The target is the FHA domain-containing protein FhaB from Blastopirellula.

Target sequence: MIATNKQFTLTAAASRKAHVLRLEVIGGELDSQEMSLALPARIGRGDSASLQLKHPLVAEEHCDILVRGDEILVRDLGSENGTFVNRDRIDLAQWAPGQLLTIGDVTFRAIVD

Starting nanobody sequence: EVQLLESGGGLVQPGGSLRLSCAASGRTETILFMGWFRQAPGKGREFVATINLGNGRTYYGDSVKGRFTISRDNSKNTAYLQMNSLRAEDTAVYYCAAASPPGPDVSPPERYRYWGQGTQVTVSS

Modelled complex:
Amino acid sequence: MIATNKQFTLTAAASRKAHVLRLEVIGGELDSQEMSLALPARIGRGDSASLQLKHPLVAEEHCDILVRGDEILVRDLGSENGTFVNRDRIDLAQWAPGQLLTIGDVTFRAIVD
Amino acid sequence: EVQLLESGGGLVQPGGSLRLSCAASGRTETILFMGWFRQAPGKGREFVATINLGNGRTYYGDSVKGRFTISRDNSKNTAYLQMNSLRAEDTAVYYCAAASPPGPDVSPPERYRYWGQGTQVTVSS
């Protein structure tokens, strides 16, 4: 299953190619499943999210995943339950290779190729 | 997944102390909170204490605040509950619980995905 950020893909096509981030789900029933996400992307419970997570602890618009140079950044959008990199609740932080991103009860690892 | 193994329960006199331990194994990097709930016969699970594994912030139920202390050792994936000044009403089965964030309110038991087997604490004169 591939989640795409159509909004960001359109922006990137106008000025440059979109970045694609590969993710691995850590834990739960989907443990080790991989997916691709075009960046920039929005994660949330809502229908407009690039990656939709239907869980009560996920906000309608929960966080954005952004590209800044060679870095991936994650920005919380005011979620009630928080966005976590490893175990740290963040407002804006780098998501480095090997670090875990936790949103609601779902945890992702960025895959480095 | 995550498995929780509890220890430290037992029989103690009023005013006494016990220390509970909960060791986590498996995909422990996915849990952000560890804590305890307790259940007396005929009652629901009551929130006792939980600790944020990231920043060490602690949370306590009103009935145990000032008497119980929760702590963690992340290198051992273990949480500890020091129970002092024990009373008869502390008698219960104590369950270790763990979560990826339980939400803004840490007290509802349904927010915790992983549970231990329970250990009996009996406070009797």

All structures and binding effects described here were predicted by computer, not measured in a laboratory.

The first design changed the binder's Leu32 to Thr and Gly54 to Trp (numbering runs sequentially along each chain). Leu32, in CDR1, had packed against the target's Phe84 and Arg87, while Gly54, in CDR2, only grazed Arg87. The pair was predicted to destabilize the complex severely, and no reliable pose emerged. Lost hydrophobic packing or crowding by tryptophan could have been responsible, so the starting design remained the current lead.

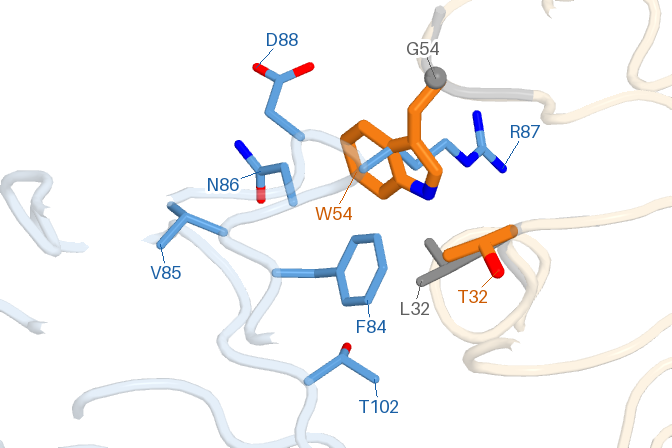
Leu32 to Thr and Gly54 to Trp, laid onto the earlier pose near target Phe84 and Arg87, with old side chains gray, new ones orange and target residues blue. The close-ups each come from a single predicted structure, whose polar contacts are dashed; the text follows the consensus of the predictions, so the two can differ.

In CDR3, which followed, the mutation was Pro102 to Phe, replacing a residue that brushed the target's Leu57. The modelled interaction got much weaker, with no dependable placement of the binder. In this sequence, the loop may have needed proline's rigidity or lacked room for the ring.

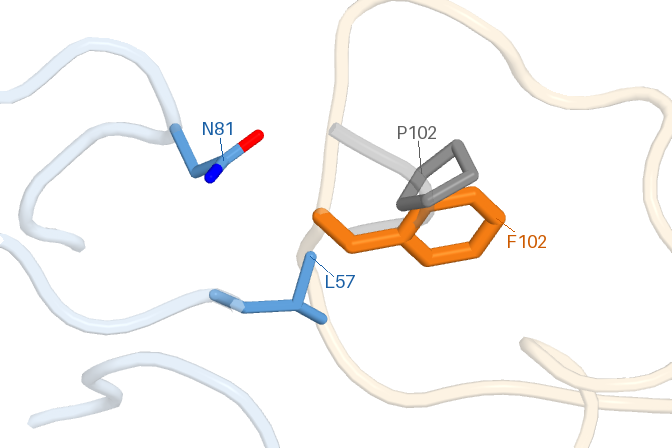
Pro102 to Phe, with target Leu57 and Asn81.

Arg27 to Asn altered a CDR1 residue that lay against the target's Ile26 and formed a salt bridge with its Asp31, though close to its like-charged Arg109. This was predicted to be very harmful, leaving the pose uncertain. Short, neutral asparagine probably could supply neither the packing nor the charge pairing.

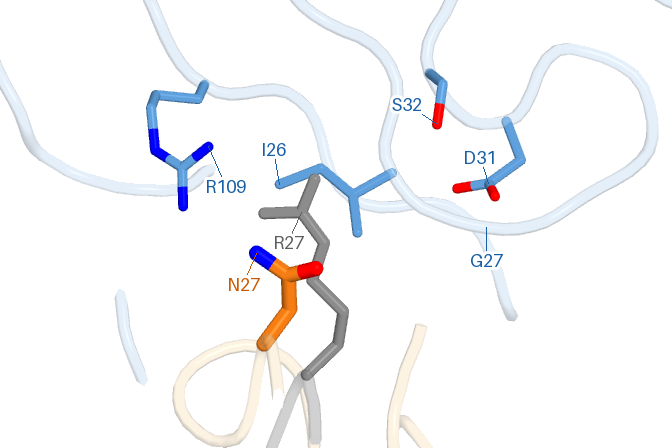
Arg27 to Asn, with target Ile26, Asp31 and Arg109.

The next design changed Glu29 to Asp, shortening a CDR1 side chain that rested on the target's Leu100. It was expected to hurt badly and yielded no trustworthy pose. Since the charge was preserved, glutamate's extra methylene may have mattered for reaching the leucine.

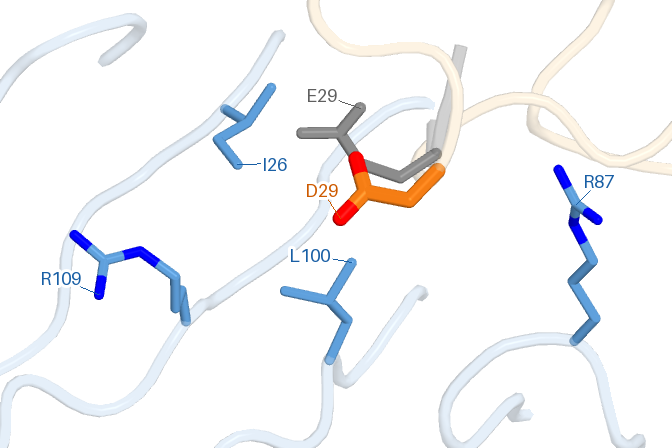
Glu29 to Asp, with target Leu100, Arg87 and Arg109.

Ile31 to Trp enlarged a CDR1 residue whose backbone hydrogen-bonded to the target's Arg87. The modelled interaction weakened sharply, and the binder could not be placed with confidence. Even a backbone bond depends on loop shape, which the bulky indole may have disturbed.

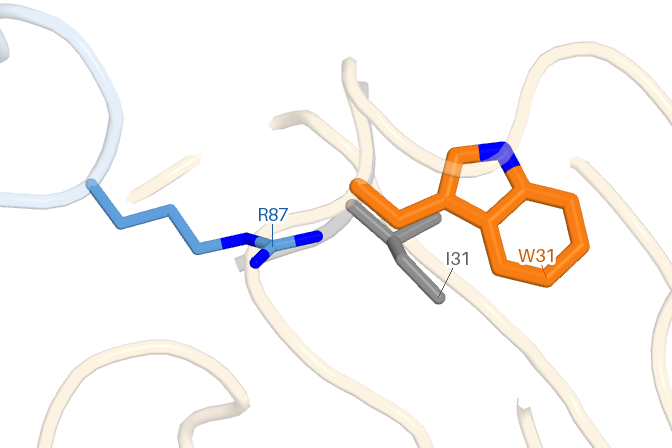
Ile31 to Trp, with target Arg87.

Another design combined Arg27 to Tyr with Pro104 to Leu. Arg27 contacted the target's Ile26 and Asp31, and Pro104, in CDR3, sat against the target's Glu80. Together they were predicted to be strongly destabilizing, with no clear pose. Removing the charge, loosening the loop or both could explain this.

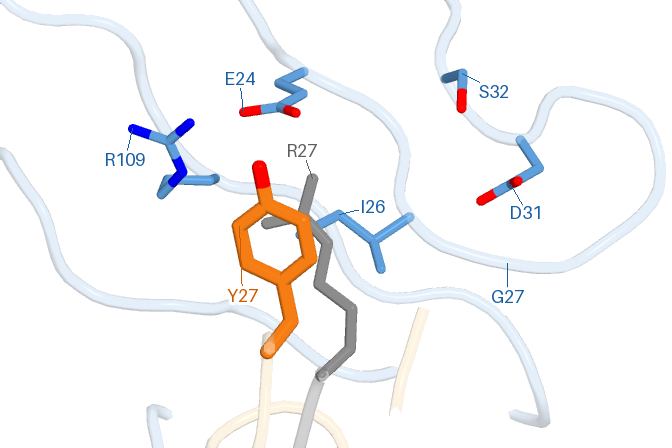
Arg27 to Tyr, with target Ile26, Asp31 and Arg109.

Phe33 to Ala trimmed a CDR1 residue that had no steady contact with the target. The modelled interaction got stronger, and this design became the current lead. Ala33 made no steady contact either, but CDR3 shifted: Pro101 moved from the target's Phe84 to its Leu57, Pro102 took over Phe84, and Arg111 hydrogen-bonded to the target's Asn81. Removing the ring probably gave CDR3 room to settle differently.

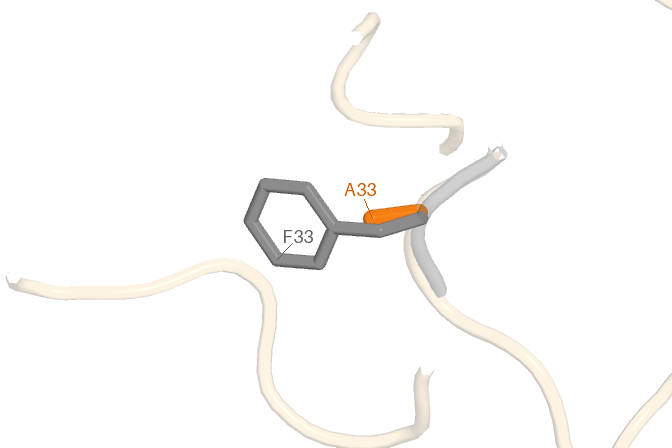
Phe33 to Ala, with no target residue close enough to be drawn.

With Ala33 carried forward, Gly54 to Asp placed a negative charge where the binder skimmed the target's Arg87. The mutation was predicted to be highly harmful, and no convincing pose remained. Despite the possible charge pairing, this position may have needed glycine's small size or backbone freedom.

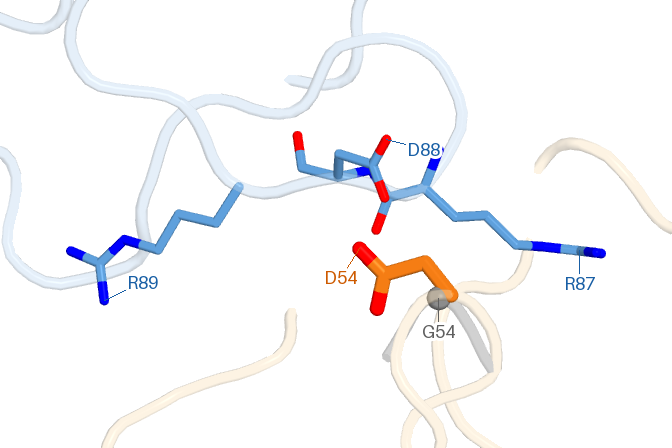
Gly54 to Asp, laid onto the earlier pose near target Arg87, Asp88 and Arg89.

Gly103 to Val added a branched side chain where CDR3 lightly touched the target's Asn81. The modelled interaction became far weaker. Val103 found no steady partner, and Pro104 left the target's Glu80. Although Arg27 gained a salt bridge to the target's Glu24, the binder's Glu1 approached the like-charged target Asp31. Valine may have hindered a turn that glycine allowed.

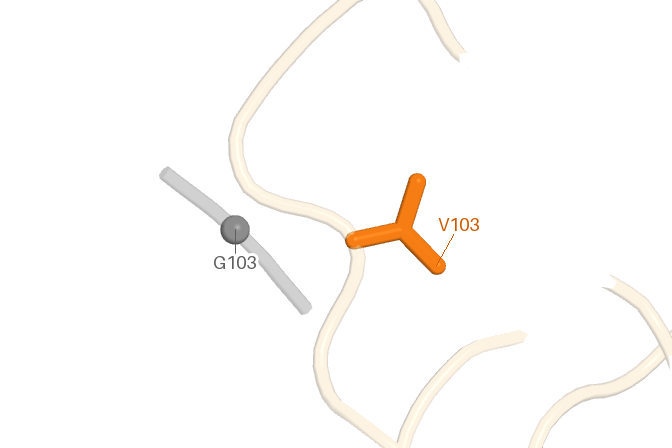
Gly103 to Val, with no target residue close enough to be drawn.

Arg27 to Gly was then paired with Pro104 to Leu. In the current lead, Arg27 engaged the target's Ile26 and Asp31, and Pro104 its Glu80 and Asn81. The combination was expected to hurt greatly. Gly27 held no steady contact, and Leu104 kept only Glu80. Arg111 also lost its hydrogen bond to Asn81, and Arg113 its salt bridge to the target's Asp105. Both loops apparently loosened, though the two mutations' shares could not be separated.

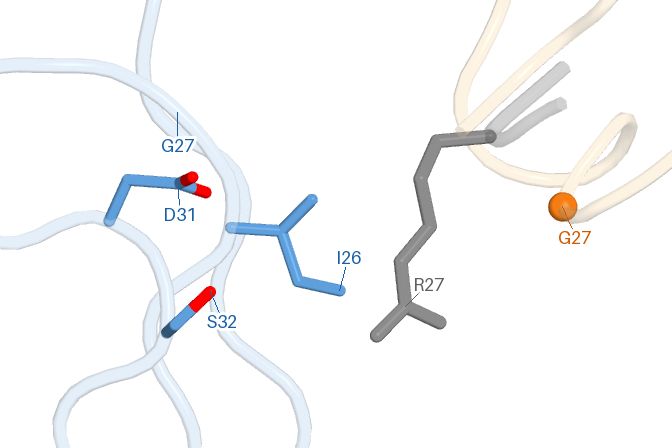
Arg27 to Gly, with target Ile26 and Asp31.

Leu53 to Gln and Pro104 to Asn introduced amides where CDR2 packed on the target's Arg87 and CDR3 on its Glu80 and Asn81. This design was predicted to destabilize the complex substantially, and its pose was unresolved. Either polar replacement may have been a poor substitute for nonpolar packing.

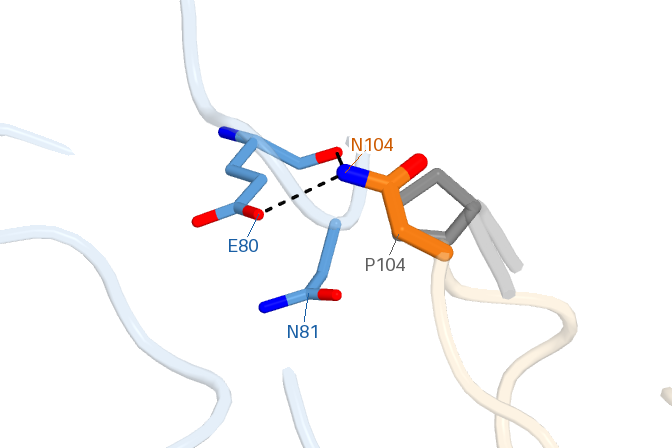
Pro104 to Asn, with target Glu80 and Asn81.

Gly54 to Glu put a longer acidic side chain at the glancing contact with the target's Arg87. The modelled interaction got much weaker, without a credible pose. Alongside the aspartate and tryptophan designs, this suggested that the site had little tolerance for a side chain.

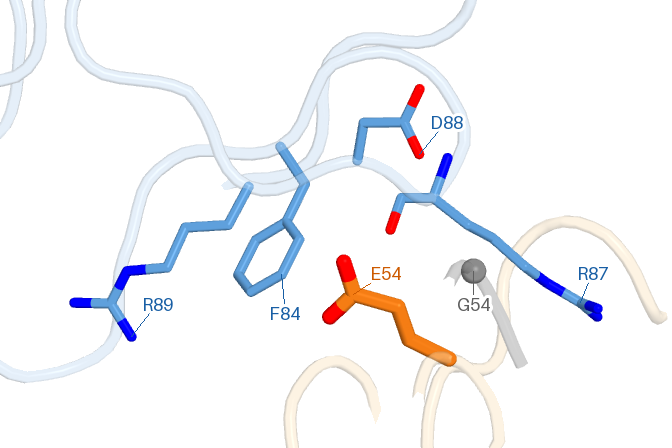
Gly54 to Glu, with target Phe84, Arg87, Asp88 and Arg89.

Pro101 to Phe replaced a CDR3 residue lying against the target's Leu57 and Gly104. It was predicted to be helpful and joined Ala33 in the current lead. Phe101 packed on the target's Leu57 and Asn81, and Arg113 gained a hydrogen bond to the backbone of target Asp105. The larger ring probably filled this surface better, outweighing three lost contacts: Arg27 with target Asp31, Thr30 with target Thr107, and Pro104 with target Glu80.

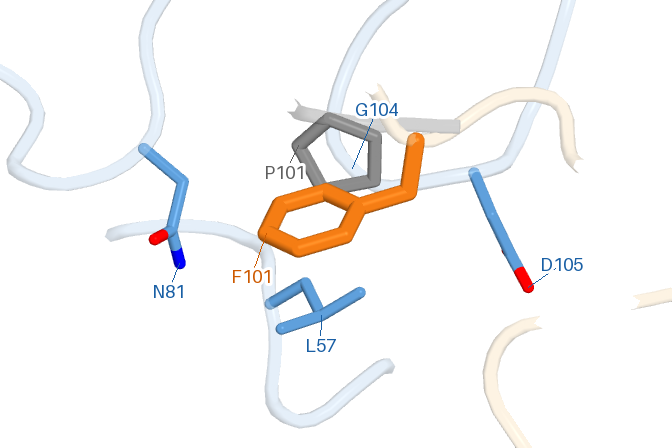
Pro101 to Phe, with target Leu57, Asn81, Gly104 and Asp105.

Ile31 to Leu came together with Arg113 to Ser. Ile31 bonded through its backbone to the target's Arg87. Arg113, in CDR3, packed on the target's Gly27 and Gly28 and held its Asp105 by both salt bridge and hydrogen bond. The pair was predicted to be very harmful. Leu31 kept its bond and Thr30 regained target Thr107, but Ser113 had no steady contact and Ser100 lost Asp105. Losing arginine's reach and charge seemed the likelier cause, although it was not tested alone.

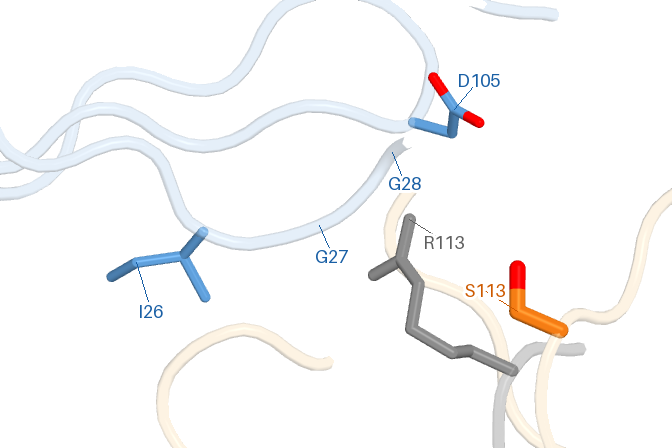
Arg113 to Ser, with target Gly27, Gly28 and Asp105.

Thr28 to Val was combined with Pro102 to Phe. Thr28, in CDR1, made a backbone hydrogen bond to the target's Arg87, and Pro102 rested on the target's Phe84. The design was predicted to stabilize the complex and became the current lead. Val28 kept the bond, while Phe102 only grazed the target's Asn81 and Phe84. Arg27 recovered its salt bridge to target Asp31 and no longer sat near target Arg109, and Pro104 packed on target Glu80 and Asn81. The gain thus seemed indirect and could not be assigned to either mutation. Ala33, Phe101 or Val28 may have made Phe102 acceptable where it had earlier been costly.

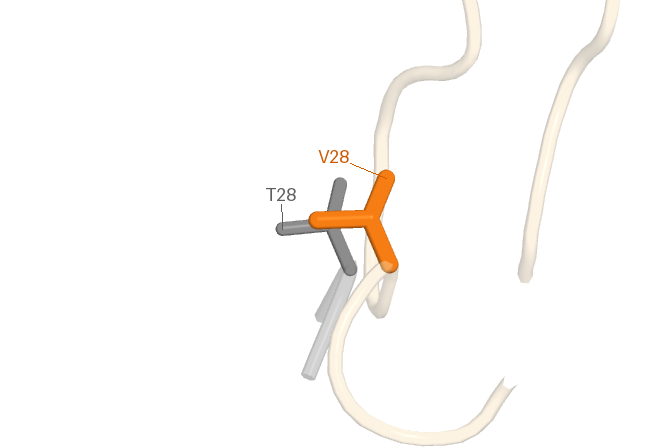
Thr28 to Val, with no target residue close enough to be drawn.

Ser100 to Trp enlarged a CDR3 residue tucked against the target's Asp105. It was expected to hurt considerably, and no reliable pose was found. The indole probably could not fit where serine had.

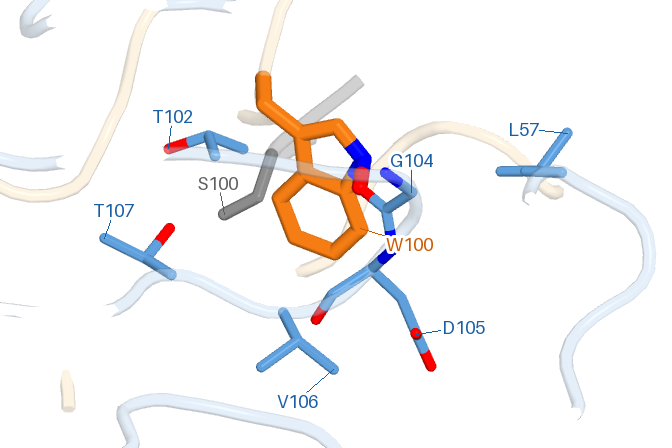
Ser100 to Trp, with target Leu57, Gly104, Asp105 and Thr107.

The best design overall carried Thr28 to Val, Phe33 to Ala, Pro101 to Phe and Pro102 to Phe. Its interface was modelled with confidence, and its predicted interaction was far stronger than the starting design's.

Best design: EVQLLESGGGLVQPGGSLRLSCAASGRVETILAMGWFRQAPGKGREFVATINLGNGRTYYGDSVKGRFTISRDNSKNTAYLQMNSLRAEDTAVYYCAAASFFGPDVSPPERYRYWGQGTQVTVSS

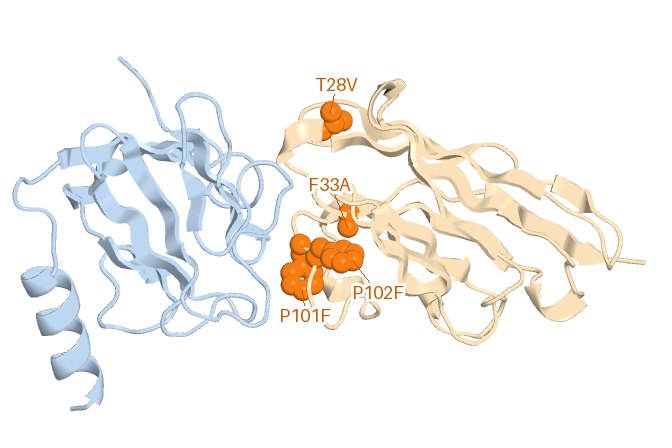
The whole final complex, with the target pale blue, the binder pale orange and side chains that differ from the start as orange spheres.

For CDR1, the predictions favored long side chains: Arg27 against the target's Ile26 and Asp31, and Glu29 against its Leu100. The target's Arg87 took backbone hydrogen bonds from binder positions 28 and 31 and nonpolar packing from Leu32 and Leu53, with Leu32 also covering target Phe84 and Thr102. In CDR3, they favored an aromatic ring at 101 over the target's Leu57 and Asn81, with Arg111 also on Leu57 and Pro104 on target Glu80 and Asn81. The target's Asp105 appeared best served by a small residue at 100 and arginine at 113. The preferences at 32, 53, 104 and 113 were less certain, since those positions never changed alone.

Away from the main contacts, the predictions favored alanine at binder position 33 and glycine at 54 and 103, while phenylalanine at 102 depended on the surrounding sequence. They argued against tryptophan at 31 or 100, acidic residues at 54, and shortening the side chains at 27 or 29.